Notebook: a helical minibinder for an FeoA-like domain

The target is the ferrous iron transporter FeoA-like domain-containing protein from a Planctomycetota bacterium, possibly one domain of it.

Target sequence: MSPSEPSLATLALNHRGIVREVVGNGAAADRLRELGLTRGTSVELLRQAPFGGPMIFSLRGYQLCLRPTEAAKVLVGLSTSPQ

Starting binder, the first template: PSPEEERIYKNFKHNLEVLEQFLKDAMKELEKKDKKGELSKKQVEVIRELIKKAENVLKEAKKLVKKKADKKEIRRRIRVIPHYIDIIDELLNQ

Folding the sequences together gives this model.
């Protein structure tokens, strides 16, 4: 069984991920892609409430709020840029 | 307005939906903990007031998004809400 792939939900505070894909082919996944979560997009986690509250990301010069369950659908690769 | 601008207003709307659901869930959790006696009367009062303040800002931001007001003005209003949420979450969950 393969280990879980990194997603926006596992990103550490103030760390960046590069979007690889949004999992799924339904309307929810399409909405996430329409919000700018497309392959190659750099995304930084700016804020997370301590007990699984909304996650707030920076991408494309704006902020995007995701539920943790939404963030889990967005697979990422690691960024080498410090922050 | 360009397609890029339309996406920004869609993002604002999505952000407000996520923040609103959190505030609704926070109110439910507050009521649950209050009934169980897990919070003092003072704690319940403080948390309820913070939720109410965040909801008022959210309501104002929704109006600005609906009329497609200036993006910087909308962003400034939306940025206030997470500060309330951080405090609410901490007080609810210690």
């Amino acid at each position: 069984m393969s280990p879980s792939e990194p997603s926006l939900a596992t990103l550490a505070l103030n760390h960046r991920g590069i979007v690889r894909e949004v999992v799924g082919n339904g309307a929810a996944a399409d909405r996430l892609r329409e919000l700018g979560l497309t392959r190659g997009t750099s995304v930084e986690l700016l804020r997370q409430a301590p007990f699984g509250g909304p996650m707030i990301f920076s991408l494309r010069g704006y902020q995007l709020c995701l539920r943790p369950t939404e963030a889990a659908k967005v697979l990422v690769g690691l960024s080498t840029s410090p922050q | 307005p360009s397609p890029e601008e339309e996406r920004i207003y869609k993002n604002f709307k999505h952000n407000l939906e996520v923040l609103e659901q959190f505030l609704k869930d926070a109110m439910k959790e507050l009521e649950k903990k209050d009934k169980k006696g897990e919070l003092s009367k003072k704690q319940v009062e403080v948390i309820r007031e913070l939720i109410k303040k965040a909801e008022n800002v959210l309501k104002e931001a929704k109006k600005l998004v609906k009329k497609k007001a200036d993006k910087k003005e909308i962003r400034r209003r939306i940025r206030v809400i997470p500060h309330y949420i951080d405090i609410i979450d901490e007080l609810l969950n210690q």

Structures and rankings alike come from computer models of the complex; nothing here was measured.

1. The first mutant joined Val18→Ser + Arg75→Glu. Val18, on helix 1, lay against the target's Cys65 and Arg67; Arg75, on helix 3, only grazed Gly61. The mutant ranked far lower, and the template stayed as it was. Ser18 kept just a marginal touch on Cys65, while Glu75 came loosely near Tyr62 and Gln63. Serine's small, polar side chain probably gave up useful hydrophobic contact, though the charge reversal at 75 may share the blame.

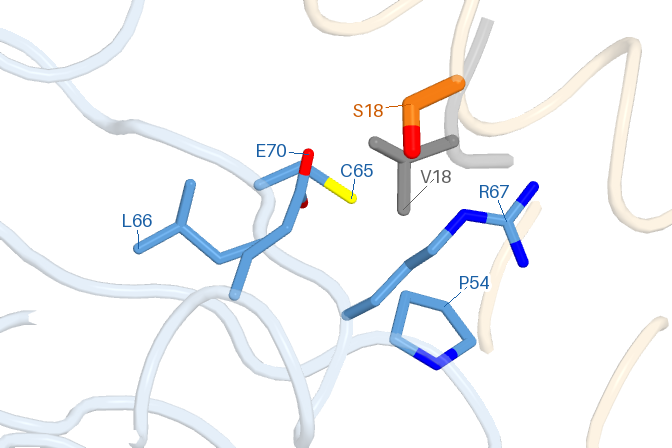
Val18→Ser with the target's Pro54, Cys65, Leu66, Arg67 and Glu70; the old side chain is gray, the new one orange and the target blue. The close-ups each come from a single predicted structure, whose polar contacts are dashed; only those that persist from model to model count as bonds in the text.

2. Next came Asn15→Leu + Asp89→Glu. On helix 1, Asn15 hydrogen-bonded to the backbone of the target's Gln63 and Cys65 and rested on Leu64 and Cys65. Asp89, on helix 3, sat against Pro50 and Phe51. This pair was predicted to be very harmful and was dropped. The binder shifted on the target, and neither new side chain held a steady contact. Leucine cannot replace asparagine's side-chain hydrogen bonds, which may be part of the reason; the share of Glu89 is unknown.

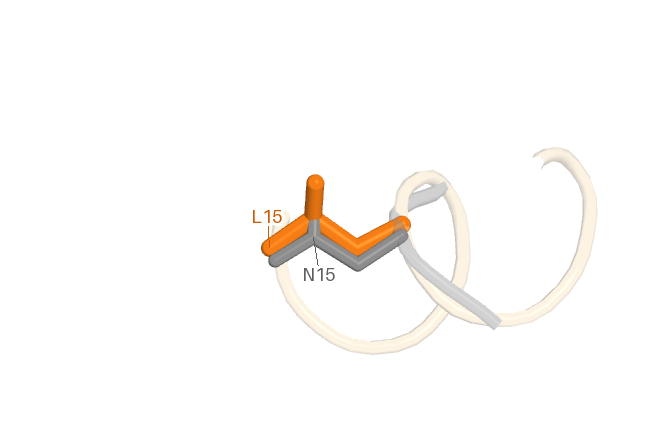
Asn15→Leu, with the old binder laid onto the new pose; no target residue is close enough to be drawn.

3. His14→Asn + Asp86→Gly followed. His14 hydrogen-bonded to the target's Arg31, Glu70 and the backbone of Cys65, and also lay on Leu35. Asp86, on helix 3, formed a salt bridge with Arg47. The mutant ranked far lower, leaving the template unchanged. The model did not settle on a trustworthy arrangement, so there are no new contacts to interpret and no way to divide the loss between the edits.

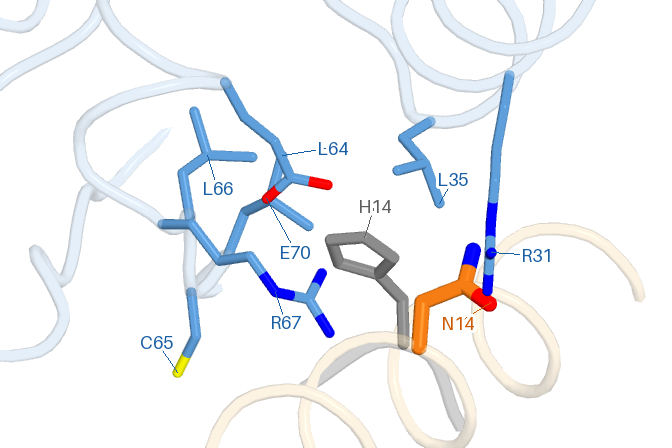
His14→Asn, laid onto the earlier design's pose, with the target's Arg31, Leu35, Leu64, Cys65, Leu66, Arg67 and Glu70.

4. Arg7→His + Asn93→Met changed both ends of the binder. Arg7 sat near the target's Arg60, a like charge, and Asn93 lay against Phe51. The mutant ranked lower and was set aside. His7 in fact gained contacts: hydrogen bonds to Tyr62 and the backbone of Glu34, plus packing on Leu35 and Tyr62. Met93, however, lost its steady hold on Phe51, and Asn11 lost Leu64. Those losses may have outweighed the gains, but the pair cannot be separated.

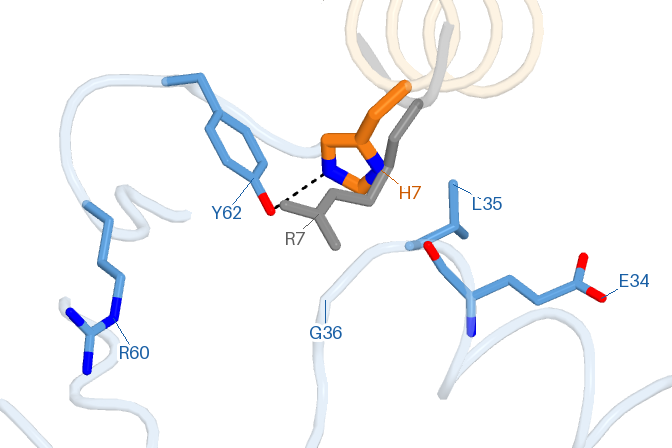
Arg7→His with the target's Glu34, Leu35, Gly36, Arg60 and Tyr62.

5. Asn15→Ser was tried alone, at the position where asparagine bonded to the backbone of the target's Gln63 and Cys65. It was predicted to be helpful, ranked higher, and entered the template. Ser15 kept the hydrogen bond to the Cys65 backbone and its contact with Cys65, but let go of Gln63 and Leu64. Val18 gained Pro54, while His14 lost its bond to the Cys65 backbone. A small polar side chain perhaps fits more easily here, though the contacts only partly explain the gain.

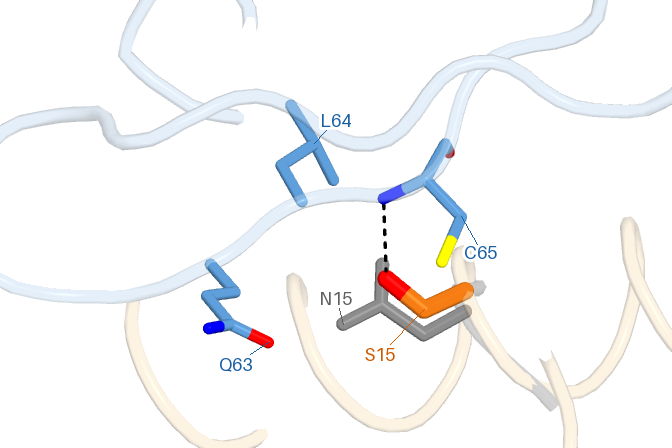
Asn15→Ser with the target's Gln63, Leu64 and Cys65.

6. Ile8→Ser + Phe22→Met altered two hydrophobic residues of helix 1. Ile8 rested on the target's Tyr62, and Phe22 on Gly53 and Pro54. The mutant ranked far lower, so neither edit was kept. Both replacements still reached the same target residues, but Val18 lost Pro54 and Asp89 lost Pro50. Serine offers less hydrophobic surface than isoleucine, and methionine lacks phenylalanine's ring; either change could have weakened the predicted packing.

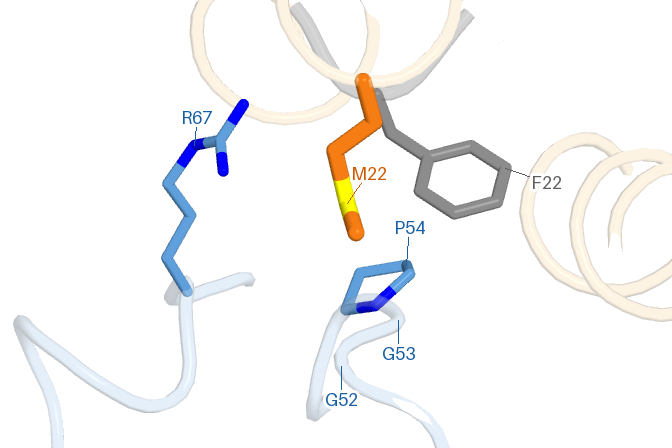
Phe22→Met with the target's Gly52, Gly53, Pro54 and Arg67.

7. Ser15→Thr + Glu17→Pro came next. Ser15 held the Cys65 backbone, and Glu17 made a salt bridge with the target's Arg31. Together the edits ranked lower, and the template was retained. Thr15 preserved both of serine's contacts, whereas Pro17 had no steady partner. Val18 also lost Leu66, and Asp89 lost Phe51. Proline tends to disturb a helix, which makes it the likelier culprit, but threonine was never tested by itself.

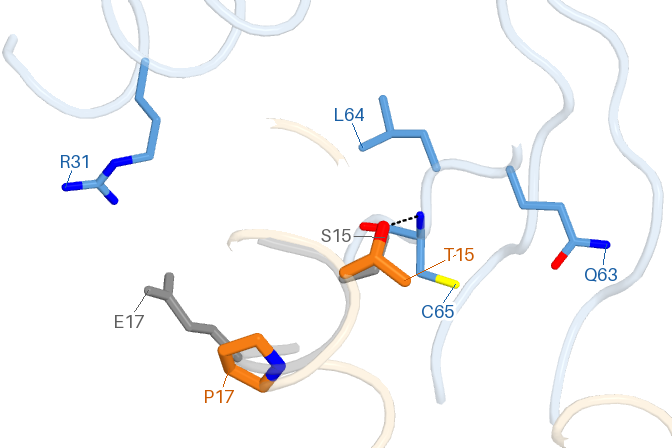
Ser15→Thr and Glu17→Pro with the target's Arg31, Gln63, Leu64 and Cys65.

8. In Asn11→Ile + Glu90→Phe, the first position faced the target's Leu35 and Leu64 from helix 1, and the second only skimmed Pro50 and Phe51 from helix 3. The pair ranked higher, and both edits joined the template. Ile11 kept both leucines and added Leu59; Phe90 remained a marginal neighbor of the same two residues. A hydrophobic side chain plausibly suits this leucine-rich patch better than a polar one, but any contribution from Phe90 is unresolved.

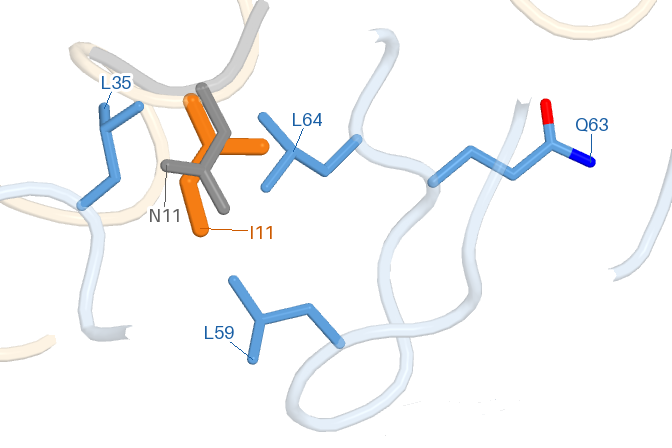
Asn11→Ile with the target's Leu35, Leu59, Gln63 and Leu64.

9. Arg75→Lys + Asp86→Leu altered two charged residues on helix 3. Arg75 lay on the target's Tyr62, and Asp86 formed the salt bridge with Arg47. The mutant ranked higher, and both edits were carried forward. Lys75 stayed on Tyr62 and added a hydrogen bond to the backbone of Gly61. Leu86 exchanged the salt bridge for packing on Arg47 and Ala49, while Pro82 lost Arg47. The hydrophobic contact may compensate for the lost charge pair, although the edits were not separated.

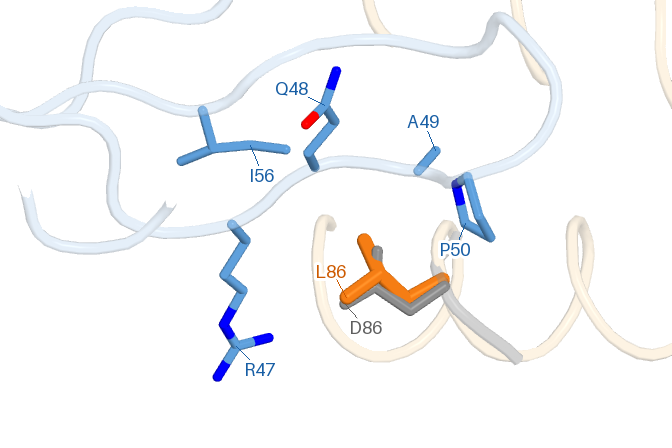
Asp86→Leu with the target's Arg47, Gln48, Ala49, Pro50 and Ile56.

10. Leu19→Ala + Gln21→Arg returned to helix 1. Leu19 was packed against the target's Pro54 and Cys65; Gln21 barely reached Arg67. The result was level with the template, which was kept. Ala19 lost steady contact, Arg21 brought a like charge near Arg67, and Phe22 lost Gly53. Meanwhile, His83 gained a hydrogen bond to Arg47. That gain might offset the losses, but the contacts do not settle it.

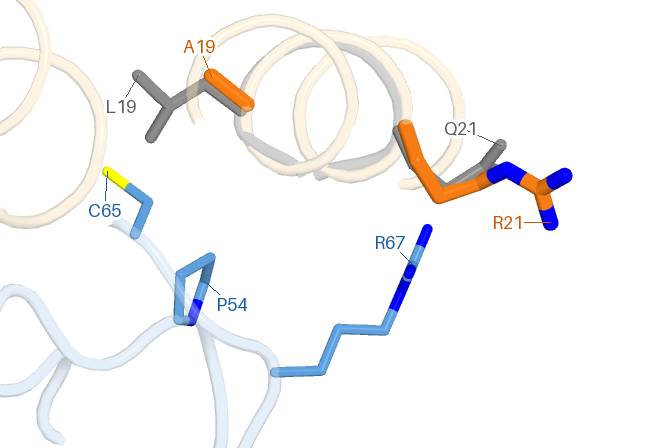
Leu19→Ala and Gln21→Arg with the target's Pro54, Cys65 and Arg67.

11. Leu86→Val trimmed the side chain lying on the target's Arg47 and Ala49. It was predicted to be harmless, with no clear change in rank, and was not adopted. Val86 only brushed Arg47, Gln48, Ala49 and Pro50. Valine is smaller but still hydrophobic, which may be enough at this spot.

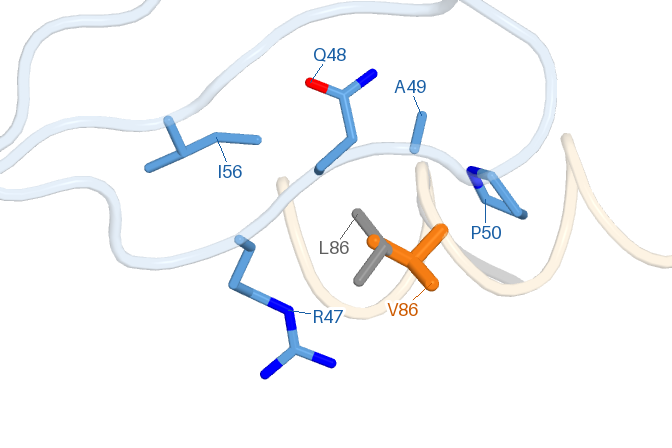
Leu86→Val with the target's Arg47, Gln48, Ala49, Pro50 and Ile56.

12. Lys10→Pro was a single edit on helix 1, where lysine lightly touched the target's Glu34 and Leu35. It ranked lower and was rejected. Pro10 still grazed Leu35, but Ile11 lost Leu59 and Ser15 lost its hydrogen bond to the Gln63 backbone. As position 10 had little contact to lose, the likely harm is proline's disturbance of the helix carrying its neighbors.

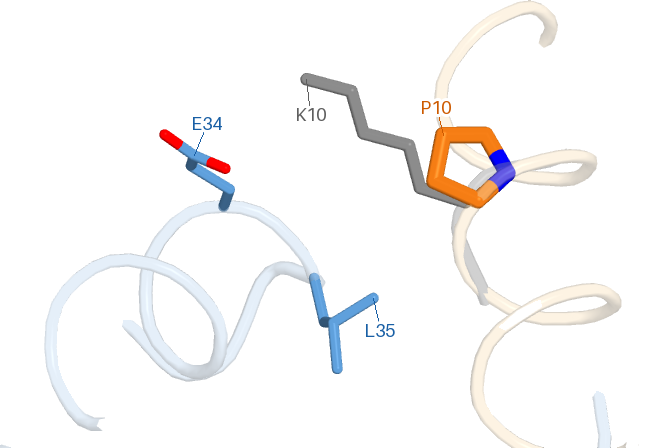
Lys10→Pro with the target's Glu34 and Leu35.

13. Glu17→Asn tested a position that, in the current template, only skimmed the target's Arg67. The mutant ranked about level, and the template was unchanged. Asn17 had no steady target contact. Little was touched beforehand, so removing the negative charge apparently cost little.

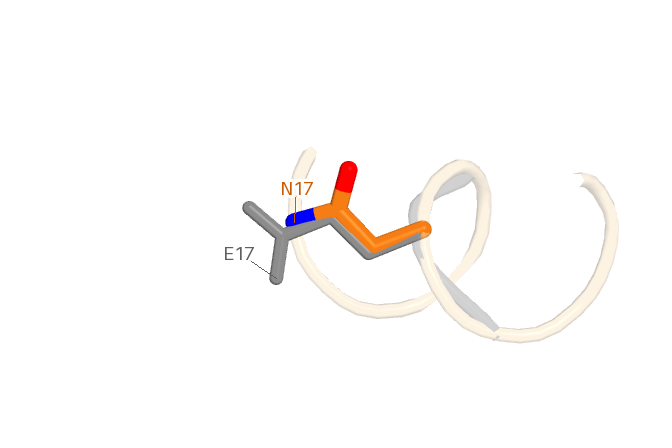
Glu17→Asn; no target residue is close enough to be drawn.

14. Ile78→Val shortened a helix 3 side chain at the fringe of the target's Gln63. It was predicted to be harmless, neither gaining nor losing clear ground, and was not carried forward. Val78 kept the same light touch, although Ser15 lost its hydrogen bond to the Gln63 backbone. The two side chains are similar in character, consistent with the small effect.

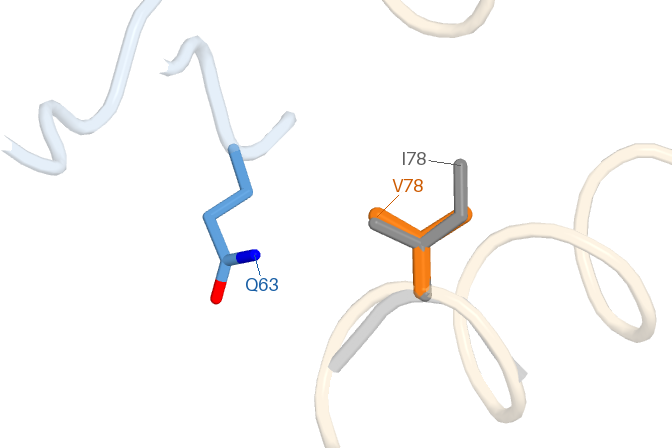
Ile78→Val with the target's Gln63.

15. His14→Ile + Phe22→Thr changed two helix 1 contacts. His14 lay on the target's Leu35 and hydrogen-bonded to Glu70; Phe22 covered Gly53 and Pro54. The mutant ranked far lower, and the template stood. Ile14 packed on Arg31 and Leu35 but could not hydrogen-bond to Glu70 through its side chain. Thr22 kept only Pro54, and Val18 lost Pro54 and Arg67. Loss of the polar contact at 14 and of aromatic bulk at 22 are both plausible causes.

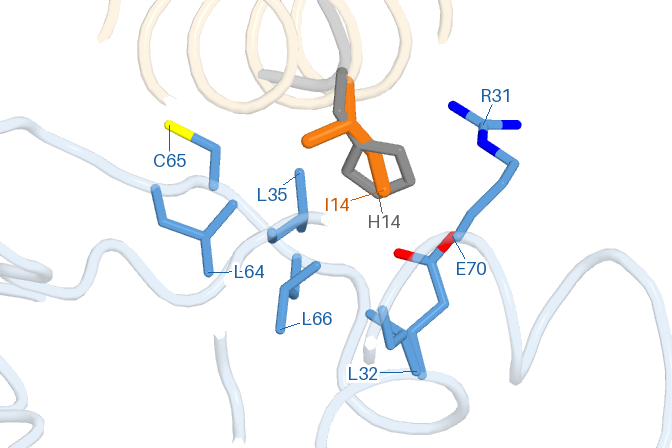
His14→Ile with the target's Arg31, Leu32, Leu35, Leu64, Cys65, Leu66 and Glu70.

16. Asn93→Val was made alone near the end of helix 3, where asparagine rested on the target's Phe51. It was predicted to be harmful, ranked lower, and was dropped. Val93 still packed on Phe51, so the contacts do not explain the drop.

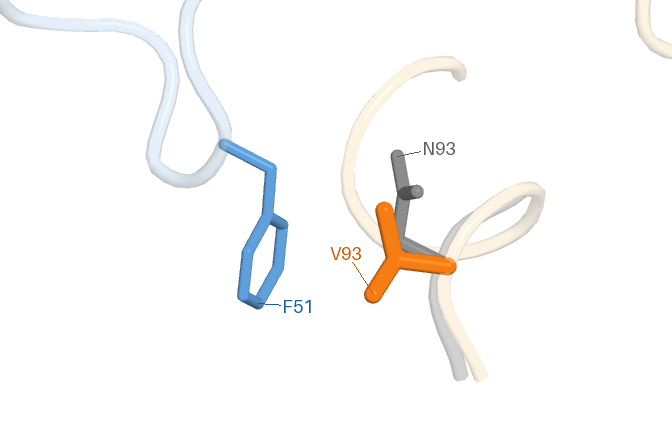
Asn93→Val with the target's Phe51.

17. Leu19→Lys + Asp89→Asn touched both helices. Leu19 packed on the target's Pro54 and Cys65; Asp89 lay along Ala49, Pro50 and Phe51 and hydrogen-bonded to the Phe51 backbone. The mutant ranked far lower, and neither edit was kept. Lys19 retained only Cys65. Asn89 bonded to the Pro50 backbone instead and kept only Phe51 as a packing partner. A charged lysine is probably a poor match for the hydrophobic contact at 19, but Asn89 may also have contributed.

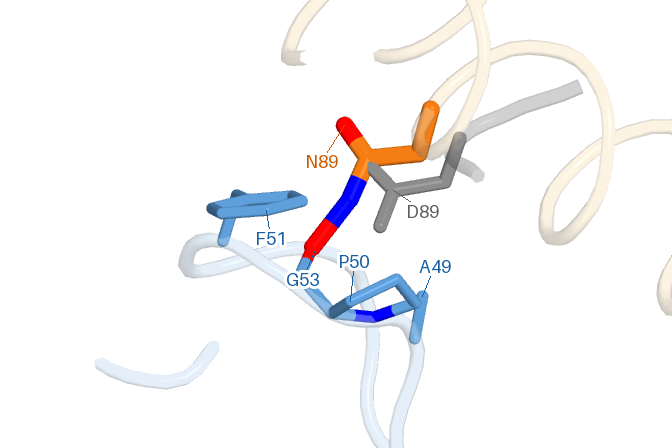
Asp89→Asn with the target's Ala49, Pro50, Phe51 and Gly53.

18. Glu17→His + Val18→Lys altered neighboring residues. Glu17 barely met the target's Arg67, while Val18 packed on Pro54, Cys65, Leu66 and Arg67. The pair ranked far lower, and the template remained. The binder shifted; Lys18 formed a salt bridge with Glu70, and His17 found no steady contact. Ile11 lost Leu59 and Ile8 lost Tyr62. One new charge pair apparently did not repay the lost hydrophobic packing, though the edits remain unseparated.

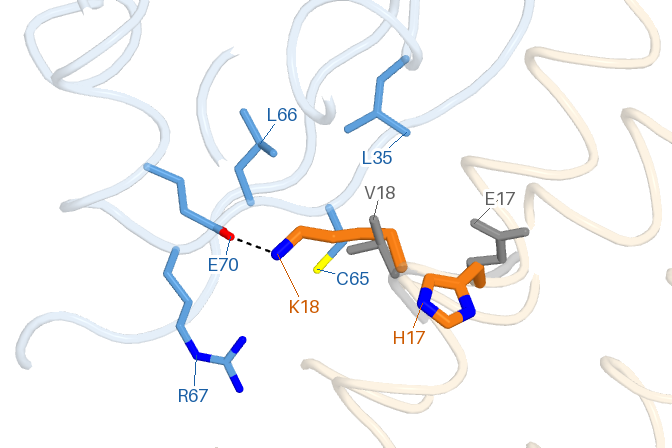
Val18→Lys and Glu17→His, with the old binder laid onto the new pose and the target's Leu35, Cys65, Leu66, Arg67 and Glu70.

The overall best was therefore the template from mutant 9, carrying Asn11→Ile, Asn15→Ser, Arg75→Lys, Asp86→Leu and Glu90→Phe. It ranked far above the starting design, with a confidently modelled interface.

Final sequence: PSPEEERIYKIFKHSLEVLEQFLKDAMKELEKKDKKGELSKKQVEVIRELIKKAENVLKEAKKLVKKKADKKEIKRRIRVIPHYILIIDFLLNQ

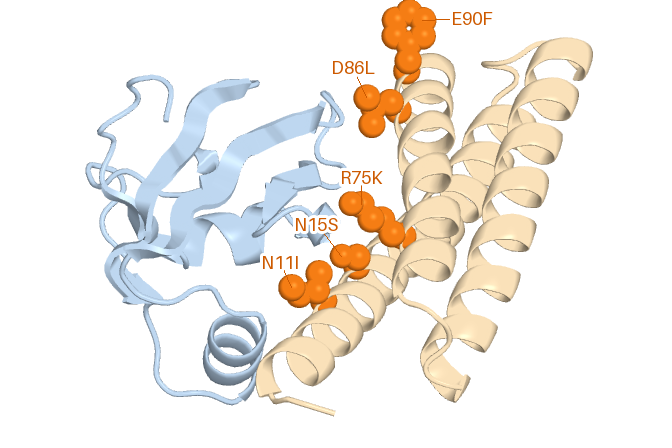
The whole final complex, with the target pale blue, the binder pale orange and the side chains that differ from the start shown as orange spheres.

What this target wants, according to the predictions, is a mostly hydrophobic helix 1 with a few well-placed polar groups. Ile8 and Ile11 meet Tyr62 and the leucines at 35, 59 and 64; Val18 and Phe22 cover the surface around Pro54 and Cys65. Polar or charged replacements at 18 ranked far lower, as did methionine or threonine at 22, always alongside a second edit. Position 19 is less certain: alanine was tolerated in a pair, while lysine appeared in a poor one.

Among the polar positions, 15 favors small serine over asparagine, the clearest single-edit gain. His14 combines packing on Leu35 with a hydrogen bond to Glu70, and neither asparagine nor isoleucine fared well there in pairs. On helix 3, the predictions favor a hydrophobic side chain at 86, where leucine and valine ranked alike, lysine at 75 and aspartate at 89, although the evidence for 75 and 89 comes only from pairs. Asn93 is best left alone, for reasons the contacts do not show. Proline within helix 1 is best avoided, while positions 17 and 78 tolerate modest changes.